# Designing a nanobody against a HEPN domain-containing protein

The target is a HEPN domain-containing protein, and the chain shown may be just one domain of it.

Target sequence: MDNSLLDYCNEMASITSSYPDLQNRNIVGRAYYHAFHHAKFHLDSRLDWIQTTTKGGVHMQLYSKLKGYDKEVSSITKLNAEKLYSKLNALKKLRTRADYKLESVITKEIANFSIEESKRISELFIEI

Starting nanobody: EVQLVESGGGLVQAGGSLRLSCVASGIFSDDNFLAWYRQPPGNERDWVATIFDGETRYADSVKGRFTVSRDNAKNTLYLQMNSLEPEDTATYYCWDFDRKIWGQGTLVTVSS

Here is the predicted structure of the unmutated complex.
């Protein structure tokens, strides 16, 4: 699985920008995108992936499956599904803040948090 | 105005444990981005741990020994410190990234 997007986030985080809030918002968004597509790739191609009854787009279907965890995600443990859901949900909340809450400041520390959680999601799939 | 008050510091022997508390006069929620920092004597403030929405990050120097947690019902952030070393001697501060406020600090001294 390609890590170039996460590598890009790390490079951007090391650069001083004239627009630090905007740079950090982009990092948060890219870190979430990396983590989401890593999770979907591994669930689609390596783990049992059964069609859910959940309505909605690809993001809602993935989260519903992870939160449900049960017989529809039979190749990973309940504990690992819960860890994955918790990490993805935290990243989604930060991405929503970065995209839609323009009055909030996205600090470098928030961007670094997003990078680290995205990395941990990729590492979790090595273990399961 | 929201204020943060740390407590639980003190003198402890190396290998010992302490639990720090940071009580807010306002409401903490899972959407608050909170952290612990520490300032060793004569040095700058160093990041220790961060918590957001139940997810945590730790500085390498404390990983495996310290645990950050939050009790939203009590508006309290905790730092459980185990296997304390003399290098952990510092004034510990809680930090609220969203409100941009520091607490006043609590001193931890670890003797050999």

The site is mostly helical. On the target, nonpolar A90, L94, I110 and F113 are accompanied by basic K87, K93, R97 and R120, acidic E109, E116 and E117, and the loop residues V105 and T107. Numbering is sequential along each chain and follows no antibody scheme.

Every structure and binding outcome here comes from prediction, not measurement. Each mutant is built from and compared with the template, the best design so far.

## 1. What happens with E to Q at position 55 and F to Y at position 97?

The pair is predicted to improve binding and becomes the template. In CDR2, E55 forms a salt bridge with target K87 but lies near the like charge of target E117. Neutral Q55 hydrogen-bonds to K87 and rests against E117, plausibly easing repulsion. In CDR3, Y97 keeps the contact with target E109 and adds T107. Either substitution could account for the gain.

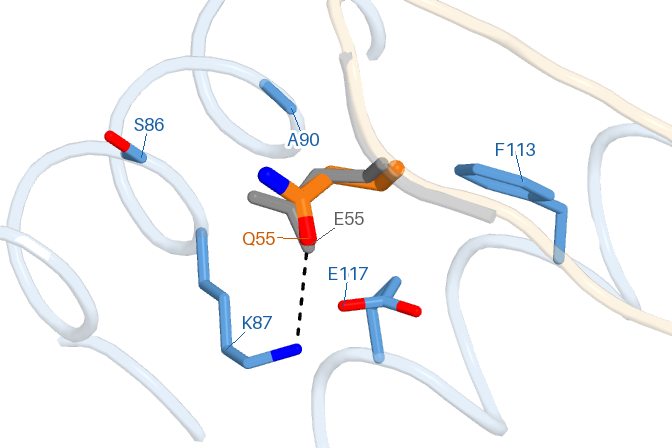
E to Q at position 55 near target K87, F113 and E117, with the old side chain gray, the new one orange and target residues blue. The close-ups each come from a single predicted structure, whose polar contacts are dashed; a bond that most other predictions lack is treated as absent in the text.

## 2. How does T to E at position 50 fare?

It ranks far worse than the template. T50 in CDR2 sits against target F113, while E50 only grazes that ring. A longer, charged side chain probably suits this nonpolar surface poorly.

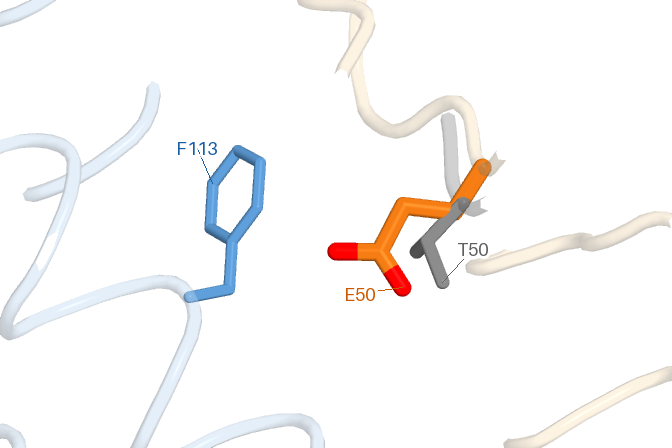
T to E at position 50 beside target F113.

## 3. What comes of D to E at position 31 and D to N at position 98?

Predicted affinity is about the same, so the template stays. In CDR1, E31 keeps the backbone hydrogen bond to target R97 and gains salt bridges to K93 and R97. In CDR3, neutral N98 gives up the salt bridge with target R97. The effects may cancel, or both may be small.

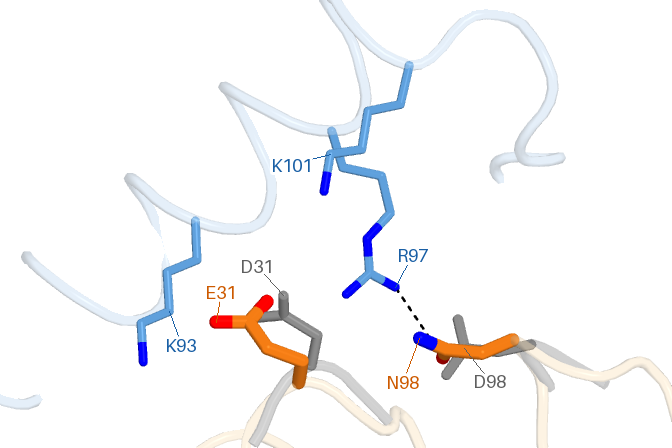
D to E at position 31 and D to N at position 98, with target K93 and R97.

## 4. What does G to I at position 54 do?

The mutant scores about level with the template and is not kept. G54 in CDR2 has no stable contact with the target. I54 reaches target S86, but binder D53 stops packing against target K93, so one contact may simply replace another.

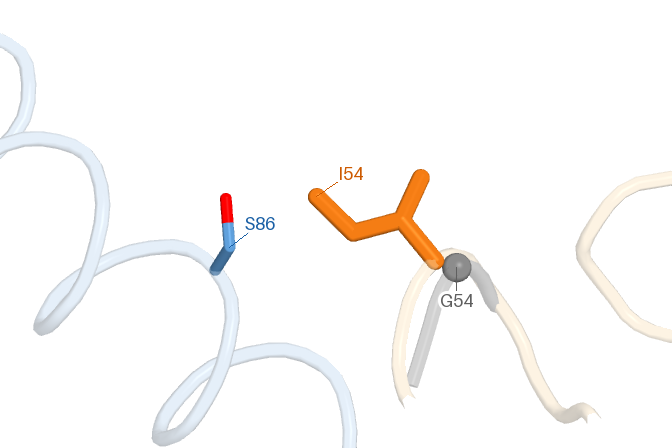
G to I at position 54 beside target S86.

## 5. What about F to H at position 33 with D to A at position 98?

Together they are predicted to impair binding severely. In the template, F33 in CDR1 lies against target L94, I110 and F113, and D98 pairs with target R97. The mutant cannot be placed reliably, so its contacts are unknown. A polar histidine may suit that nonpolar patch badly, and alanine cannot form a salt bridge, but this pair does not separate the two effects.

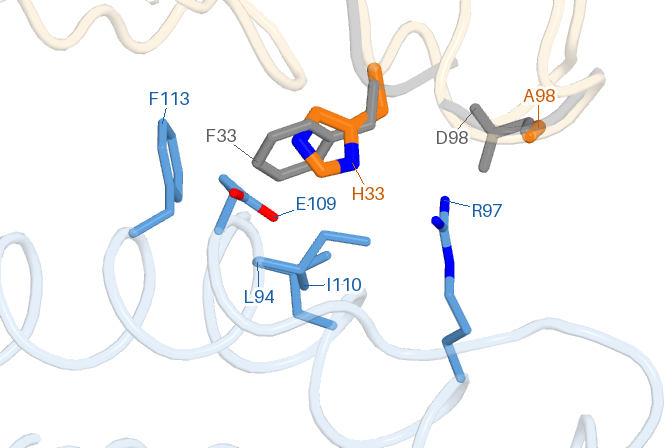
F to H at position 33 and D to A at position 98, laid onto the template's pose near target L94, R97, I110 and F113.

## 6. How do Q to L at position 55 and K to S at position 100 fare?

This mutant ranks worse. L55 still touches target K87, F113 and E117 and adds A90, but it cannot hydrogen-bond to K87. Binder T56 also loses its backbone hydrogen bond to target R120. In CDR3, the short S100 lacks the contact K100 makes with target V105. Any of these losses could matter.

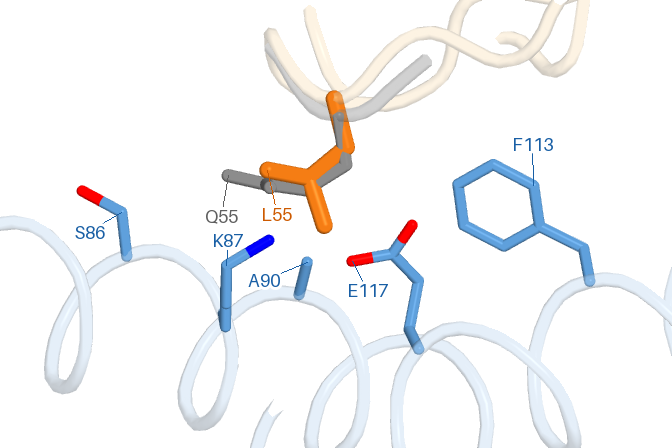
Q to L at position 55 among target K87, A90, F113 and E117.

## 7. What follows from D to F at position 98?

The substitution is predicted to boost binding and joins the template. D98's salt bridge with target R97 gives way to a ring lying against both R97 and I110. Binder D31 loses its backbone hydrogen bond to R97 as well, so covering more nonpolar surface appears to outweigh these polar links.

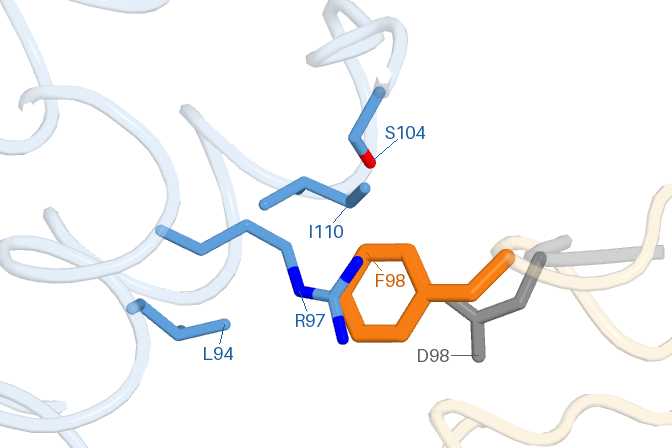
D to F at position 98 with target L94, R97 and I110.

## 8. What does G to I at position 54 do alongside F98?

Again the ranking hardly moves, and G54 stays. I54 touches target S86 where glycine has no lasting contact, while binder D53 loses its packing against target A90 and K93. Bulk here seems to gain contact at its neighbor's expense.

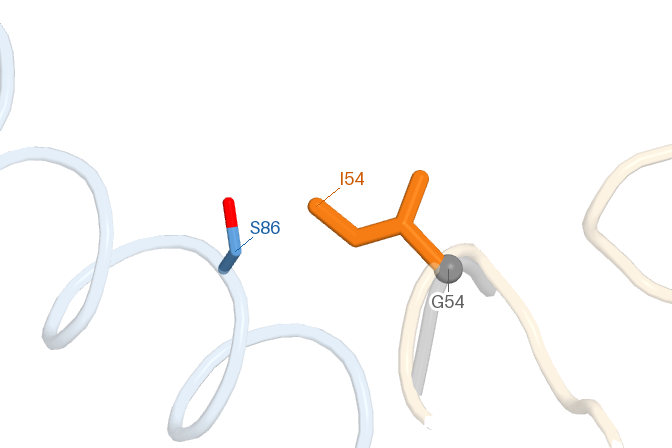
G to I at position 54 next to target S86.

## 9. What is the effect of Q to F at position 55?

Predicted affinity is lower. The ring touches target S86, K87, A90 and E117, but glutamine's hydrogen bond to K87 and its contact with F113 are gone. Along with the leucine mutant, this suggests that nonpolar bulk is a poor replacement for an amide between charged target residues.

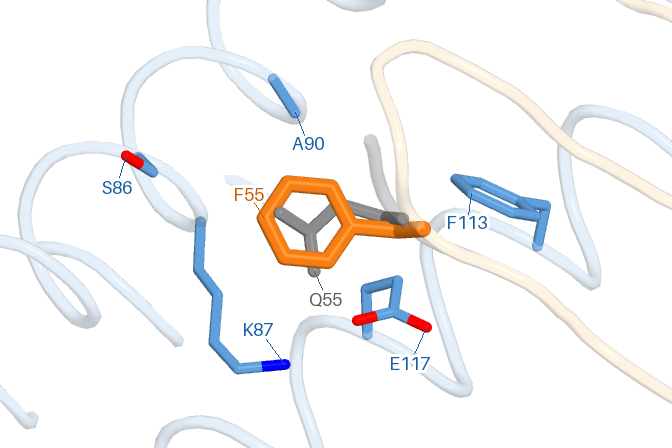
Q to F at position 55 among target S86, K87, A90 and E117.

## 10. How does F to H at position 33 fare alone?

It scores far below the template. F33 covers target L94, I110 and F113, whereas the histidine mutant yields no trustworthy model of the complex. This substitution is enough for a large loss, probably because a smaller, more polar ring matches the hydrophobic patch poorly.

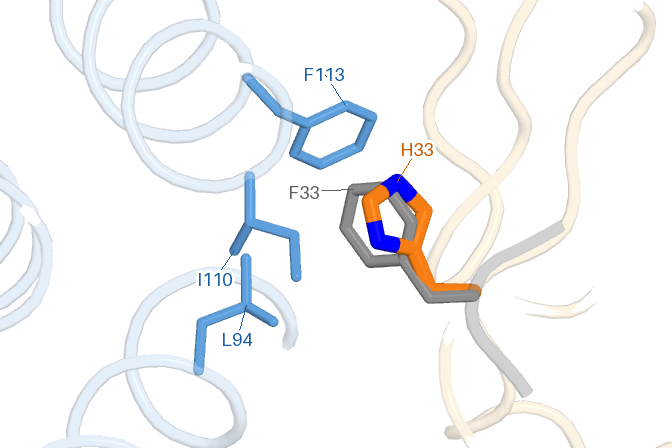
F to H at position 33, laid onto the template's pose by target L94, I110 and F113.

## 11. What happens with F to K at position 52?

This substitution is predicted to diminish binding sharply. F52 in CDR2 nestles against target A90, K93, L94 and F113, and with lysine the binder's placement becomes uncertain. Likely causes are the loss of the ring and the arrival of a positive charge near target K93.

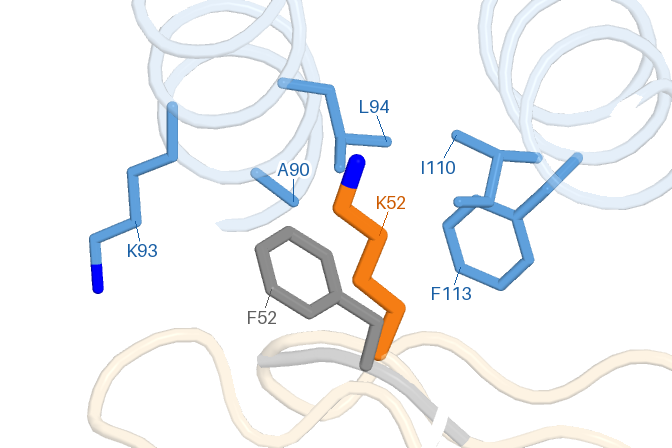
F to K at position 52, laid onto the template's pose by target A90, K93, L94 and F113.

## 12. What comes of D to G at position 53 and Q to R at position 55?

The pair scores below the template. G53 in CDR2 loses aspartate's salt bridge with target K93 and its packing against A90 and K93. R55 gains a salt bridge with target E117, but trades the hydrogen bond to K87 for a close approach of like charges. Binder W47, T50 and R57 pick up contacts with target E109, apparently too little to compensate. Neither substitution can be singled out.

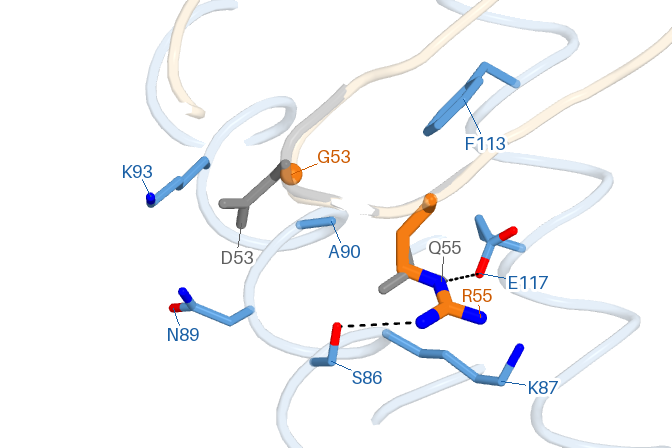
D to G at position 53 and Q to R at position 55, with target K87, K93 and E117.

## 13. What about F to L at position 33 with F to D at position 98?

Predicted affinity is much lower. L33 keeps target I110 but no longer reaches L94 or F113. D98 recovers its salt bridge with target R97, and binder D31 its backbone hydrogen bond, but F98's packing against R97 and I110 is lost. Undoing mutant 7 probably explains part of the drop, and leucine's thinner coverage may explain the rest.

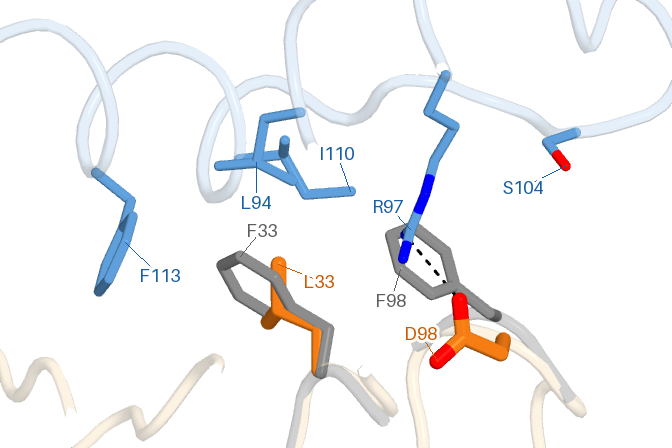
F to L at position 33 and F to D at position 98, with target L94, R97, I110 and F113.

## 14. What does K to M at position 100 do?

The mutant ranks far worse. K100 lies against target V105, while the methionine version has no dependable placement. Methionine should be able to pack against valine too, so the contacts do not explain this result.

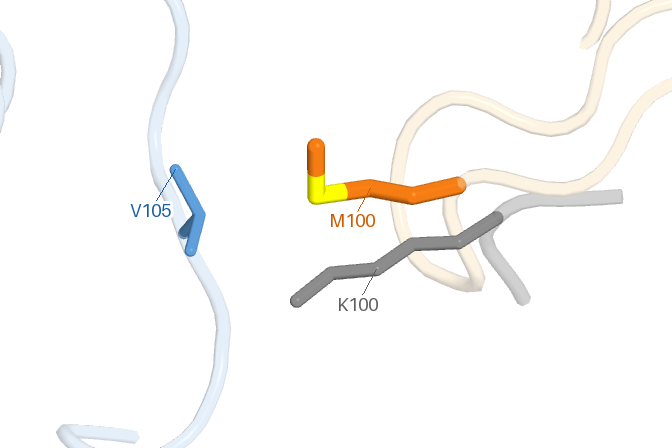
K to M at position 100 beside target V105.

## 15. How do F to I at position 52 and Y to V at position 97 fare?

They are predicted to impair binding greatly. In the template, F52 meets target A90, K93, L94 and F113, and Y97 meets target E109 and I110. With both rings replaced by smaller, branched side chains, no convincing complex emerges. The lysine mutant makes the loss of F52 a suspect, but V97 may contribute.

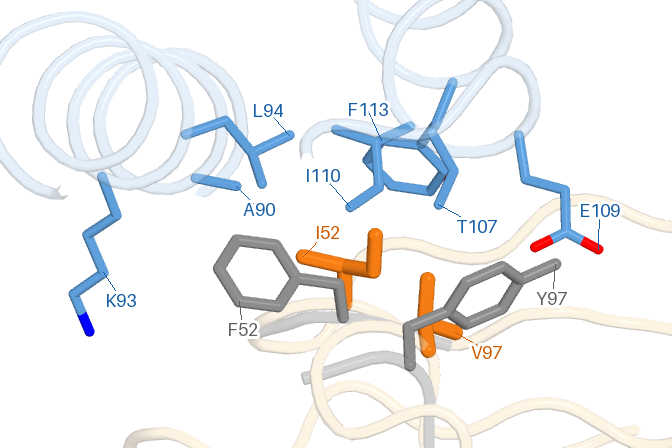
F to I at position 52 and Y to V at position 97, laid onto the template's pose near target L94, E109, I110 and F113.

## 16. What is the effect of Y to D at position 97?

It scores above the template and is kept. D97 leaves target E109, stays against I110, and both touches and hydrogen-bonds to T107. Elsewhere, binder F33 gains target E109, binder F98 gains target L94, and binder K100 hydrogen-bonds to the backbone of target V105. The small polar residue may let CDR3 settle more closely against the target loop.

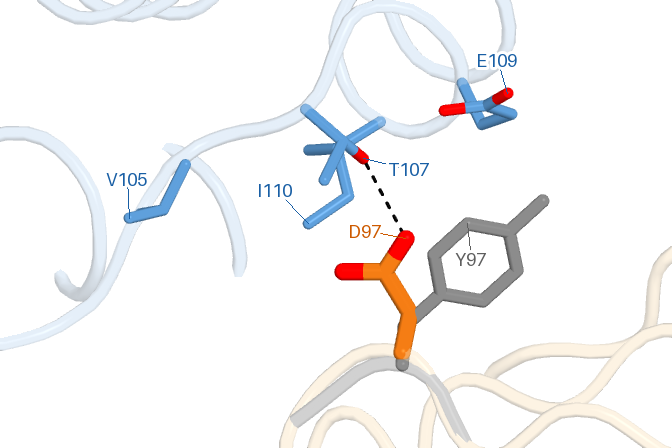
Y to D at position 97 with target V105, T107, E109 and I110.

## What does this target want from a binder?

The best design overall is mutant 16, which ranks far better than the start and has a confidently predicted interface. Relative to the start, it carries E to Q at position 55, F to D at position 97 and D to F at position 98.

Final nanobody: EVQLVESGGGLVQAGGSLRLSCVASGIFSDDNFLAWYRQPPGNERDWVATIFDGQTRYADSVKGRFTVSRDNAKNTLYLQMNSLEPEDTATYYCWDDFRKIWGQGTLVTVSS

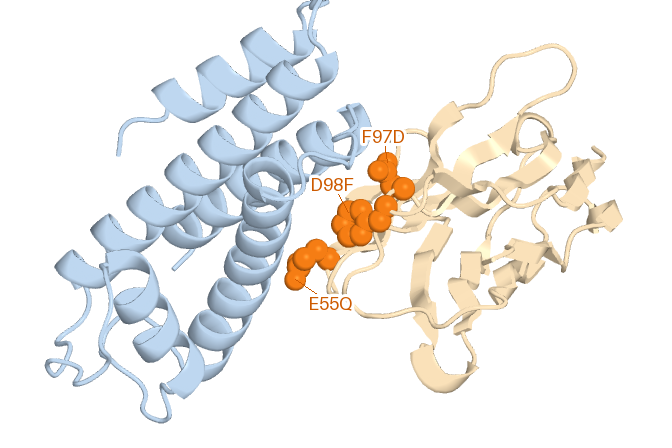
The whole final complex, with the target pale blue, the binder pale orange and side chains that differ from the start as orange spheres.

The predictions favor an aromatic core of binder F33, F52 and F98, which together cover target A90, L94, I110 and F113, with the small T50 beside F113. Around that core they favor polar side chains: a neutral amide at 55 for target K87, aspartate at 97 for target T107, and lysine at 100 for target V105. Binder D31 and D53 pair with target K93, though neither is tested alone.

They disfavor smaller or more polar replacements for the core rings, glutamate at 50, methionine at 100 and phenylalanine at 55. Leucine and arginine at 55 also look unfavorable, but are seen only alongside other substitutions. Isoleucine at 54 brings no predicted benefit.